# Fitting a minibinder around a tryptophan on a HEPN domain

A tryptophan sits on a helix of our target, a bacterial Apea-like HEPN domain-containing protein. Around it lie hydrophobic side chains, a short glycine-rich loop and some acidic residues. Here we compare variants of a 91-residue minibinder aimed at that surface.

Target sequence: MSEINTVELWARRDSLENEAASLLGHMLFEFSRLDVNLGLCLVWVDGGARIESQTKAVQALNLKAKLDELARHVTAKLPSGSKRRRAYESWIERTNSVRQQRNNLVHGRWGVEAHKNKVVNVLGLPTSNAQQVIEYTLEELAEVNKELRELLRELSRLMDHWPL

Starting binder: SMTEKEKKKEIKKLAKKQKKIAKKMLAANGGEGKDIVDNFSEALDDVVANPGDEEAVKRLNKASFNLMFNLGMPGWGEQLALFIKLQRVLQ

The predicted pose of the binder on its target:
């Protein structure tokens, strides 16, 4: 009885860890593509009229700074209260949310809770009373990847319909 | 400064290189995005034929963005460098 439970928990732990590692790895790929493609959008403002100078300005920006730059273009070029301005602002808000999730996912110490069929990420030092414990199902990690892919597709649509 | 004949020759040379790189980008993407590469090729041909046509240049700029946005990373740097050289000649 106890040996079977121990072997089953070990196998479950290994499977969870491998699947979560795969999802987290894909997440880095999806996030990097979103980050670079947002950079392309900023480089191609005004129909690509200033690609060389925009490349120099944009290439040093992290994702937060790129989102801030996009917001400046949106505010400057799109009418307040317009459908297209709201769509860009919603996209920026959603992308900021996933950026913050990614920060949590790349920082901390990962573990497995095989008895709950979950993985866990522990943020902060174990000696801190501000330590944060975040549990994920594999499905929840997969939903982050789905959101990243959705955001990339929506960025393409926004730039196609309402170029900045 | 370049003559009109020299500009047209350089544009054709750059466009040929850009098409070659786009084919490599398509292959690196597992053959996915052929319609995007074909549209980019057609837009390059339009600019080669009519370098002073502002609408042809606008279509190329949009097709170039779509190529780089939707296809994979191999070939991006080389394609962007060629596009920048092409924009300089078109000015």
């Amino acid at each position: 009885m106890s040996e079977i439970n121990t072997v089953e928990l070990w196998a479950r732990r290994d499977s969870l860890e491998n699947e979560a590692a795969s999802l987290l790895g894909h997440m880095l790929f999806e996030f990097s593509r979103l980050d670079v493609n947002l950079g392309l959008c900023l480089v191609w403002v005004d129909g690509g009229a200033r690609i060389e100078s925009q490349t120099k300005a944009v290439q040093a920006l992290n994702l937060k700074a790129k989102l801030d730059e996009l917001a400046r273009h949106v505010t400057a070029k799109l009418p307040s209260g317009s459908k297209r301005r709201r769509a860009y602002e919603s996209w920026i808000e959603r992308t900021n949310s996933v950026r913050q999730q990614r920060n949590n996912l790349v920082h901390g110490r990962w573990g497995v809770e095989a008895h709950k069929n979950k993985v866990v990420n522990v943020l902060g030092l174990p000696t801190s009373n501000a330590q944060q414990v975040i549990e994920y199902t594999l499905e929840e990690l997969a939903e982050v990847n789905k959101e990243l892919r959705e955001l990339l597709r929506e960025l393409s649509r926004l730039m196609d319909h309402w170029p900045l | 400064s370049m003559t009109e004949k020299e500009k047209k020759k350089e544009i054709k040379k750059l466009a040929k290189k850009q098409k070659k790189i786009a084919k490599k980008m398509l292959a690196a993407n597992g053959g996915e995005g052929k319609d995007i590469v074909d549209n980019f090729s057609e837009a390059l041909d339009d600019v080669v034929a009519n370098p002073g046509d502002e609408e042809a240049v606008k279509r190329l700029n949009k097709a170039s963005f779509n190529l780089m946005f939707n296809l994979g990373m191999p070939g991006w740097g080389e394609q962007l460098a060629l596009f920048i050289k092409l924009q300089r000649v078109l000015q």

Every structure and outcome below is computed from a prediction of the interface, and none is measured.

The starting binder uses helices 3 and 4. From helix 3, F65 rests against the target's L40, C41, W44 and M159, while F69 meets its N37, C41, L152, L155 and S156. From helix 4, W76, L80, F83 and I84 cover target residues from V36 to E52. Salt bridges join binder K62 to target D160 and binder R88 to target E52.

Each mutant is built on the running best, initially this design, and all mutations are in the binder.

## 1. L71H

Predicted binding with L71H holds. Neither leucine nor histidine at this helix 3 position keeps a steady contact with the target, which probably explains the indifference. The starting design remains the running best.

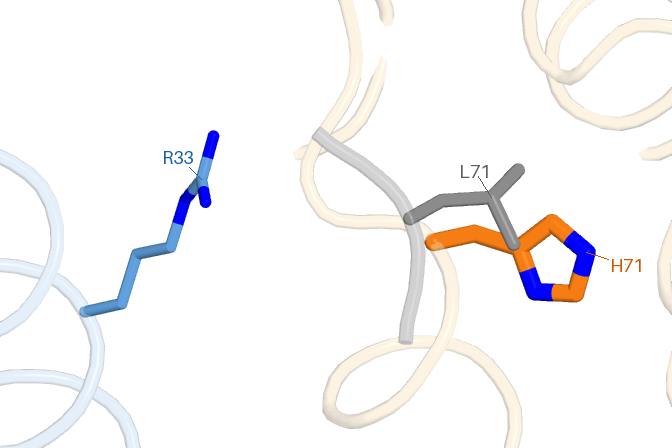
L71H near target R33, with the old side chain in gray, the new one in orange and the target residue in blue. Here and below, any dashes link polar atoms that lie close in one sampled model; some don't hold up in repeat predictions, and the text doesn't count them.

## 2. F69H+M73V

For F69H+M73V, predicted binding points sharply downward. F69 normally fills a largely hydrophobic patch and hydrogen-bonds through its backbone to target N37, while binder loop residue M73 has no steady contact.

The mutant cannot be placed reliably on the target, so its contacts are unknown. A smaller, more polar histidine plausibly suits that patch poorly, but the two mutations are not tested apart. Neither is kept.

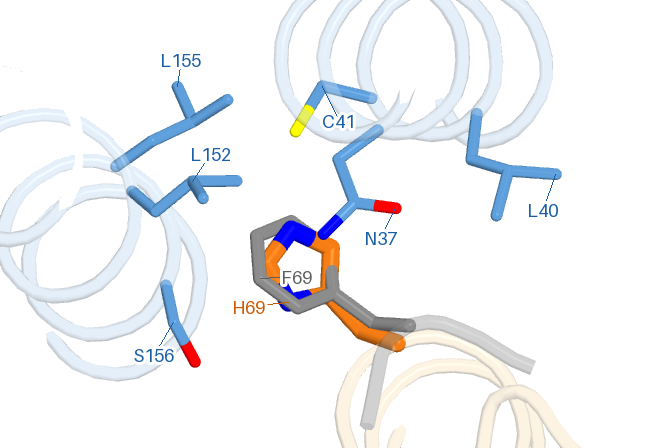
F69H with target N37, L40, C41, L152, L155 and S156.

## 3. M68L

The M68L variant keeps its predicted affinity. On helix 3, methionine only grazes target L40 and W44, whereas leucine settles against W44. The closer fit brings no clear benefit here, and the running best is unchanged.

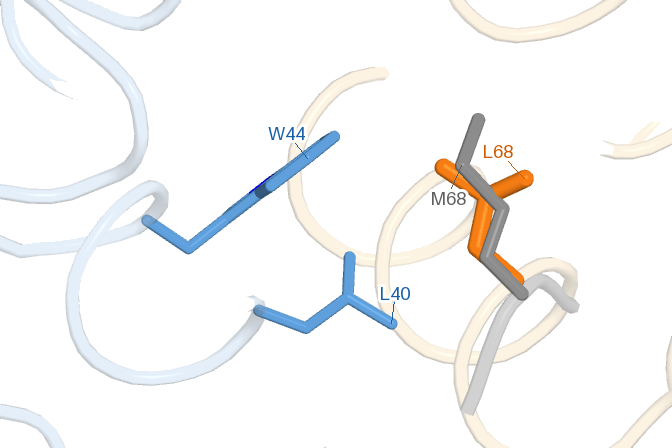
M68L beside target L40 and W44.

## 4. D46E+S64Q

Modelled binding with D46E+S64Q stays level. Position 46, on helix 2, engages the target with neither side chain. On helix 3, the longer Q64 lies against target W44, which serine hardly reaches.

Meanwhile, binder L80 loses its contact with W44, and binder I84 loses target I51. The gain and losses may cancel, and the pair is left behind.

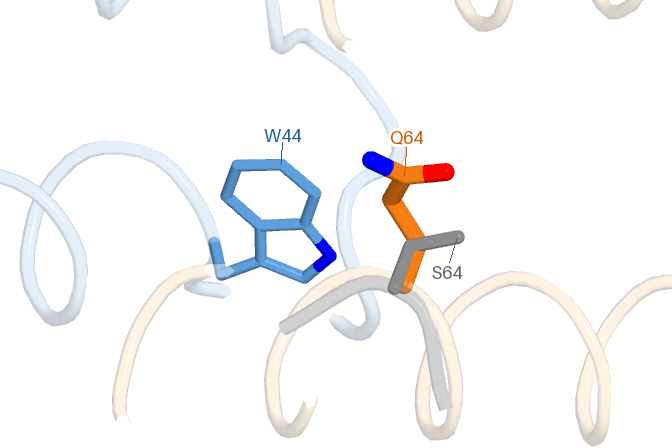
S64Q beside target W44.

## 5. K62N+F65M

K62N+F65M sends predicted binding steeply down. Both positions are on helix 3. Asparagine lacks the charge that pairs K62 with target D160, and flexible methionine replaces the flat ring lodged among target L40, C41, W44 and M159.

No trustworthy bound arrangement emerges, and either change could be responsible. The running best keeps K62 and F65.

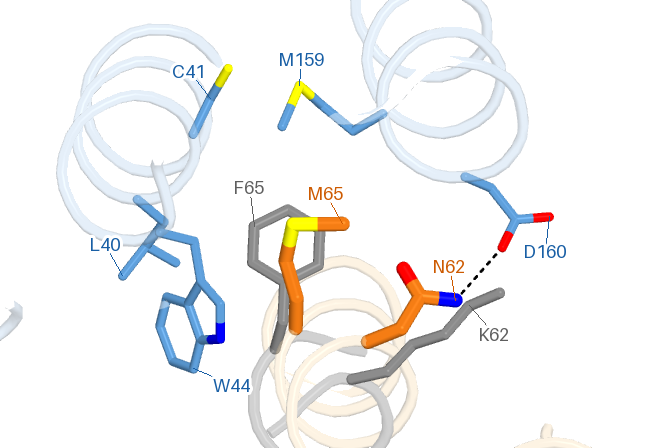
K62N+F65M with target L40, C41, W44, M159 and D160.

## 6. N66K

The N66K variant gains predicted affinity. Asparagine at this helix 3 position has no lasting partner, but lysine forms a salt bridge with target D160. Its greater reach and positive charge appear well matched to this acidic spot. N66K joins the running best.

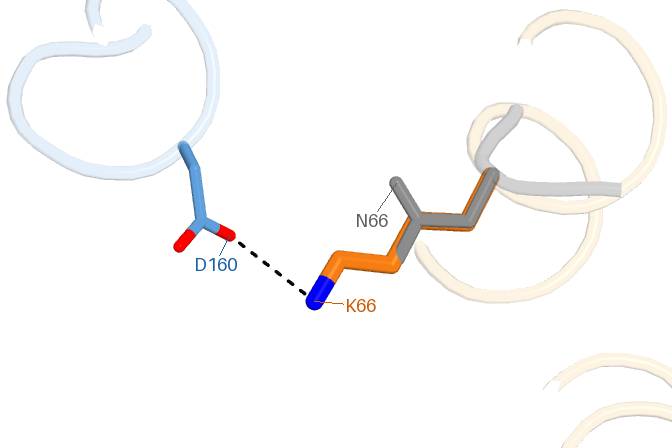
N66K beside target D160.

## 7. G33N+A49K

Computed binding with G33N+A49K is about the same. Position 33 lies in a binder loop and position 49 on helix 2, and neither holds a target contact before or after. The pair is not carried forward.

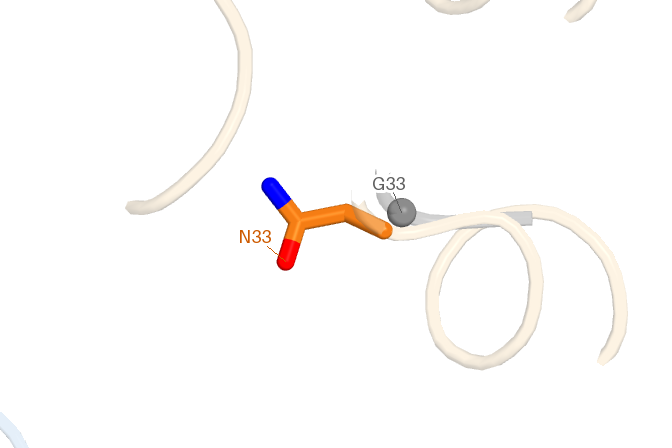
G33N, with no target residue close enough to draw.

## 8. F83A

With F83A, predicted binding moves sharply upward. The phenylalanine on helix 4 leans on target W44 and I51, while alanine merely brushes I51. One helical turn away, however, binder Q87 gains a hydrogen bond to the I51 backbone.

One reading is that the bulky ring keeps helix 4 from settling where Q87 can make that bond. A side chain can touch the target and still be a poor fit. The running best is now N66K+F83A.

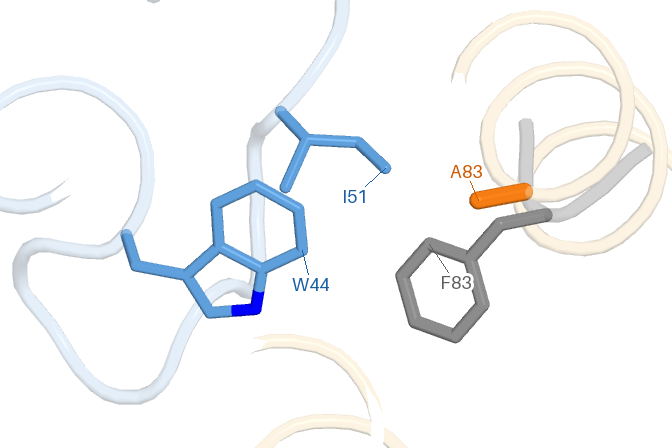
F83A beside target W44 and I51.

## 9. I21V

The I21V variant retains its expected affinity. The mutation trims a helix 1 side chain that has no steady target contact in either form. The running best keeps I21.

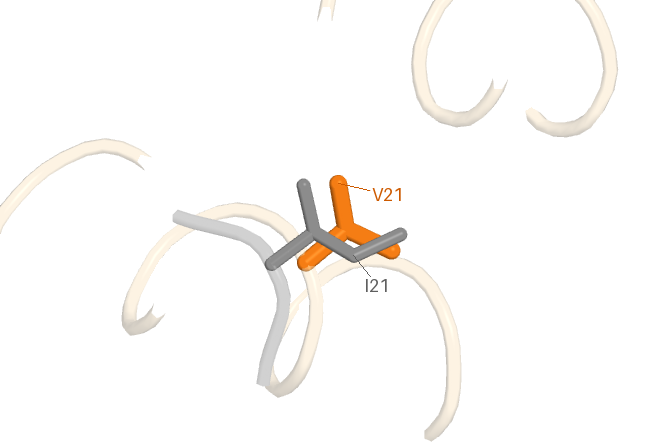
I21V, with no target residue near enough to show.

## 10. Q87K

Predicted binding with Q87K worsens greatly. On helix 4, glutamine hydrogen-bonds to the backbones of target G48 and I51 and also rests against I51. Lysine keeps only the G48 bond.

A glutamine amide can both donate and accept hydrogen bonds, while a lysine side chain only donates, which may be why it serves this stretch of backbone poorly. Q87 stays.

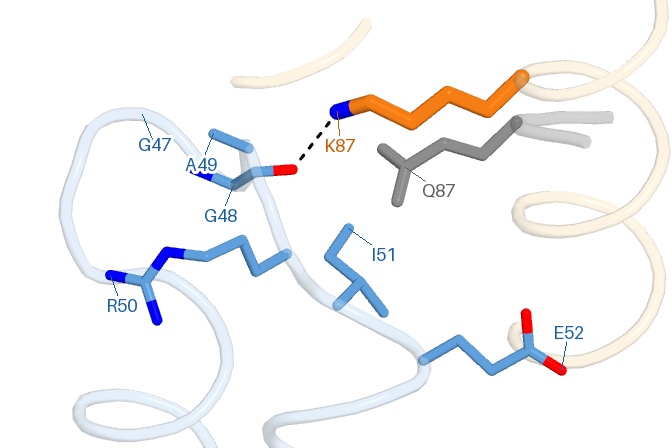
Q87K with target G47, G48, A49, R50, I51 and E52.

## 11. M68L+W76L

For M68L+W76L, the direction of modelled binding is upward. L68 on helix 3 nestles against target L40 and W44, which methionine only skims. On helix 4, replacing W76 with leucine reduces its packing against target V36 and L40 to a light touch.

M68L alone is neutral in mutant 3, so removing the large ring may let L68 reach L40. But the background has also changed since then, and neither mutation can take sole credit. Both enter the running best.

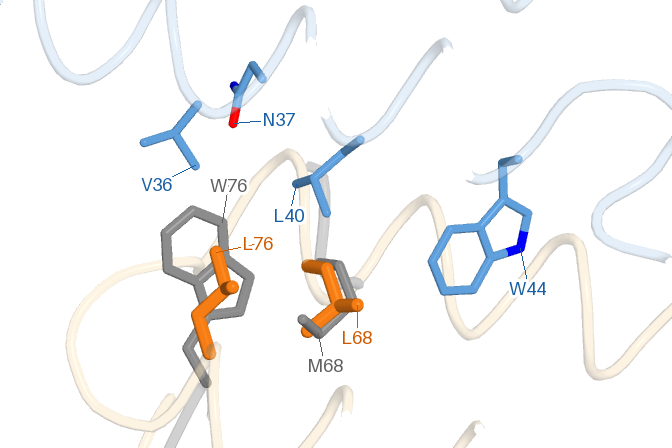
M68L+W76L with target V36, N37, L40 and W44.

## 12. N70E

The N70E variant keeps its computed affinity. Glutamate on helix 3 adds a hydrogen bond to target S156, where asparagine has no steady contact. The bond may only repay the cost of drawing a charged group away from water. N70E is not retained.

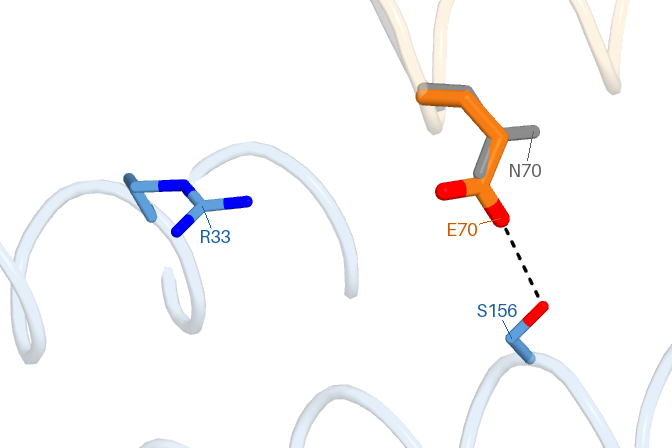
N70E with target R33 and S156.

## 13. I84N

Expected binding with I84N falls steeply. Isoleucine on helix 4 lies against target I51 and E52. Asparagine still touches E52 and hydrogen-bonds to its backbone, but gives up I51, and binder L68 loses target L40 too.

The new polar bond apparently cannot replace the lost hydrophobic packing. I84 stays.

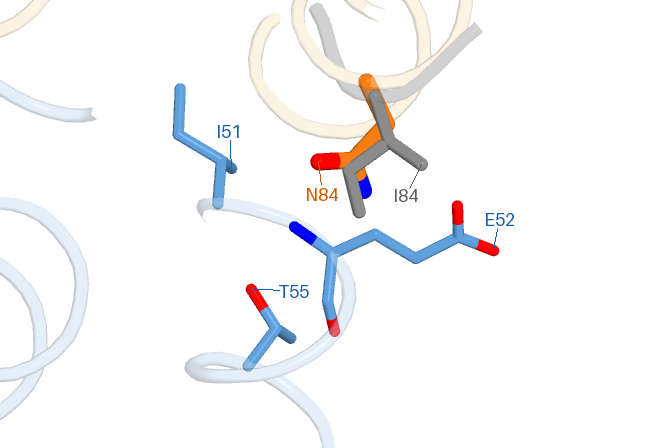
I84N with target I51, E52 and T55.

## 14. Q87K on the current background

Q87K, now alongside L68 and L76, again takes predicted binding far downward. This time lysine preserves both the bond to target G48 and the packing against target I51. Elsewhere, binder N61 gains a hydrogen bond to target W44, and binder L68 loses target L40.

Both Q87K mutants lack the hydrogen bond to the I51 backbone, making its loss the likeliest shared cause. The running best keeps glutamine.

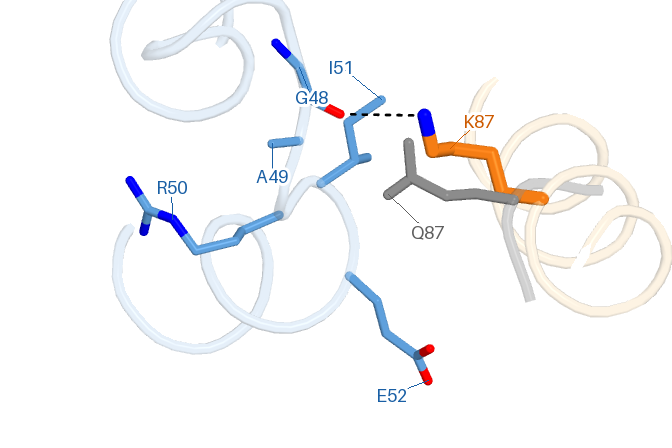
Q87K with target G48, A49, R50, I51 and E52.

## 15. R88K

The R88K variant holds on to its predicted affinity. Either side chain makes the salt bridge from helix 4 to target E52, suggesting that the exact shape of the charged group matters little. R88 remains.

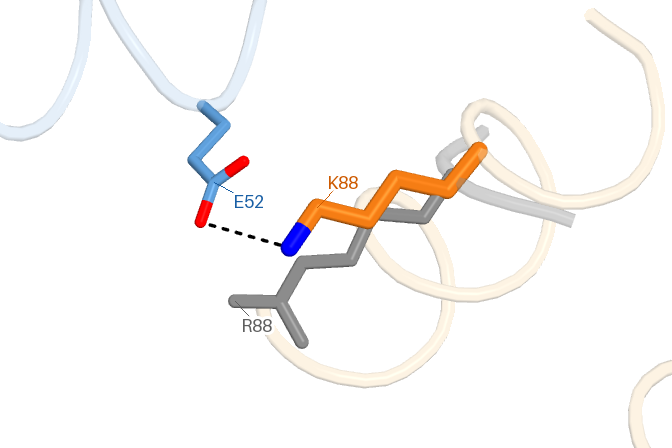
R88K beside target E52.

## 16. L68M+Q87R

Modelled binding with L68M+Q87R is far worse. Methionine keeps contact with target W44 but not L40. Arginine bonds to the backbone of target G48 but loses both the hydrogen bond and the packing at I51.

The missing I51 bond echoes the lysine mutants, though reverting position 68 may contribute. Neither mutation is kept.

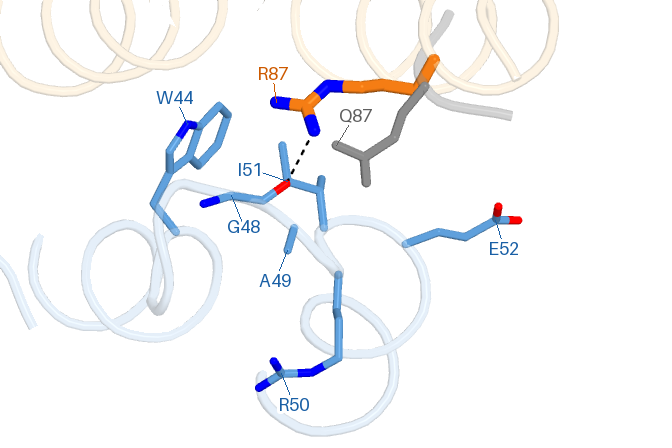
Q87R with target W44, G48, A49, R50, I51 and E52.

## What this target wants

The overall best is N66K+M68L+W76L+F83A. It is predicted to bind far better than the start, and its interface is modelled with confidence.

Final binder: SMTEKEKKKEIKKLAKKQKKIAKKMLAANGGEGKDIVDNFSEALDDVVANPGDEEAVKRLNKASFKLLFNLGMPGLGEQLALAIKLQRVLQ

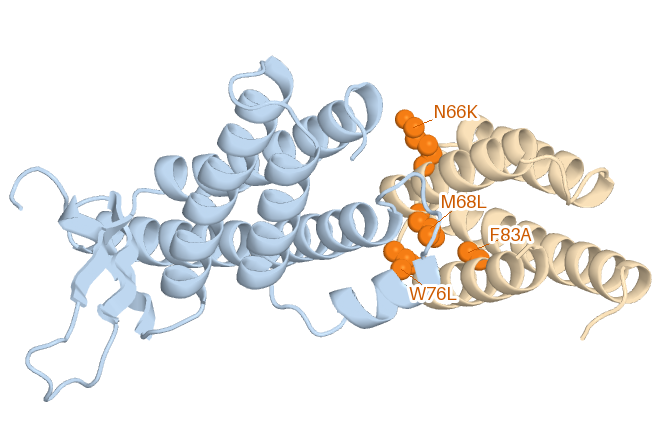
The final complex, with the target in pale blue, the binder in pale orange and side chains that differ from the start as orange spheres.

On helix 3, the predictions favor a hydrophobic face: F65 and L68 against target L40 and W44, and F69 against the patch around target C41, L152 and L155. Polar contacts flank it. Binder N61 hydrogen-bonds to target W44 and G47, and a lysine at 66 pairs with target D160, the role K62 plays at the start. In the following loop, binder M73 rests on target V36.

On helix 4, they favor the smaller alanine at 83 and, in company with L68, leucine at 76. Binder L80 covers target W44, and hydrophobic I84 covers target I51. Glutamine at 87 bonds to the backbones of target G48 and I51, and either arginine or lysine at 88 pairs with target E52.

The predictions argue against asparagine at 84, a positive side chain in place of Q87, and the paired mutations that remove F65 or F69. Mutations that make no target contact change little, and an added contact does not guarantee stronger predicted binding.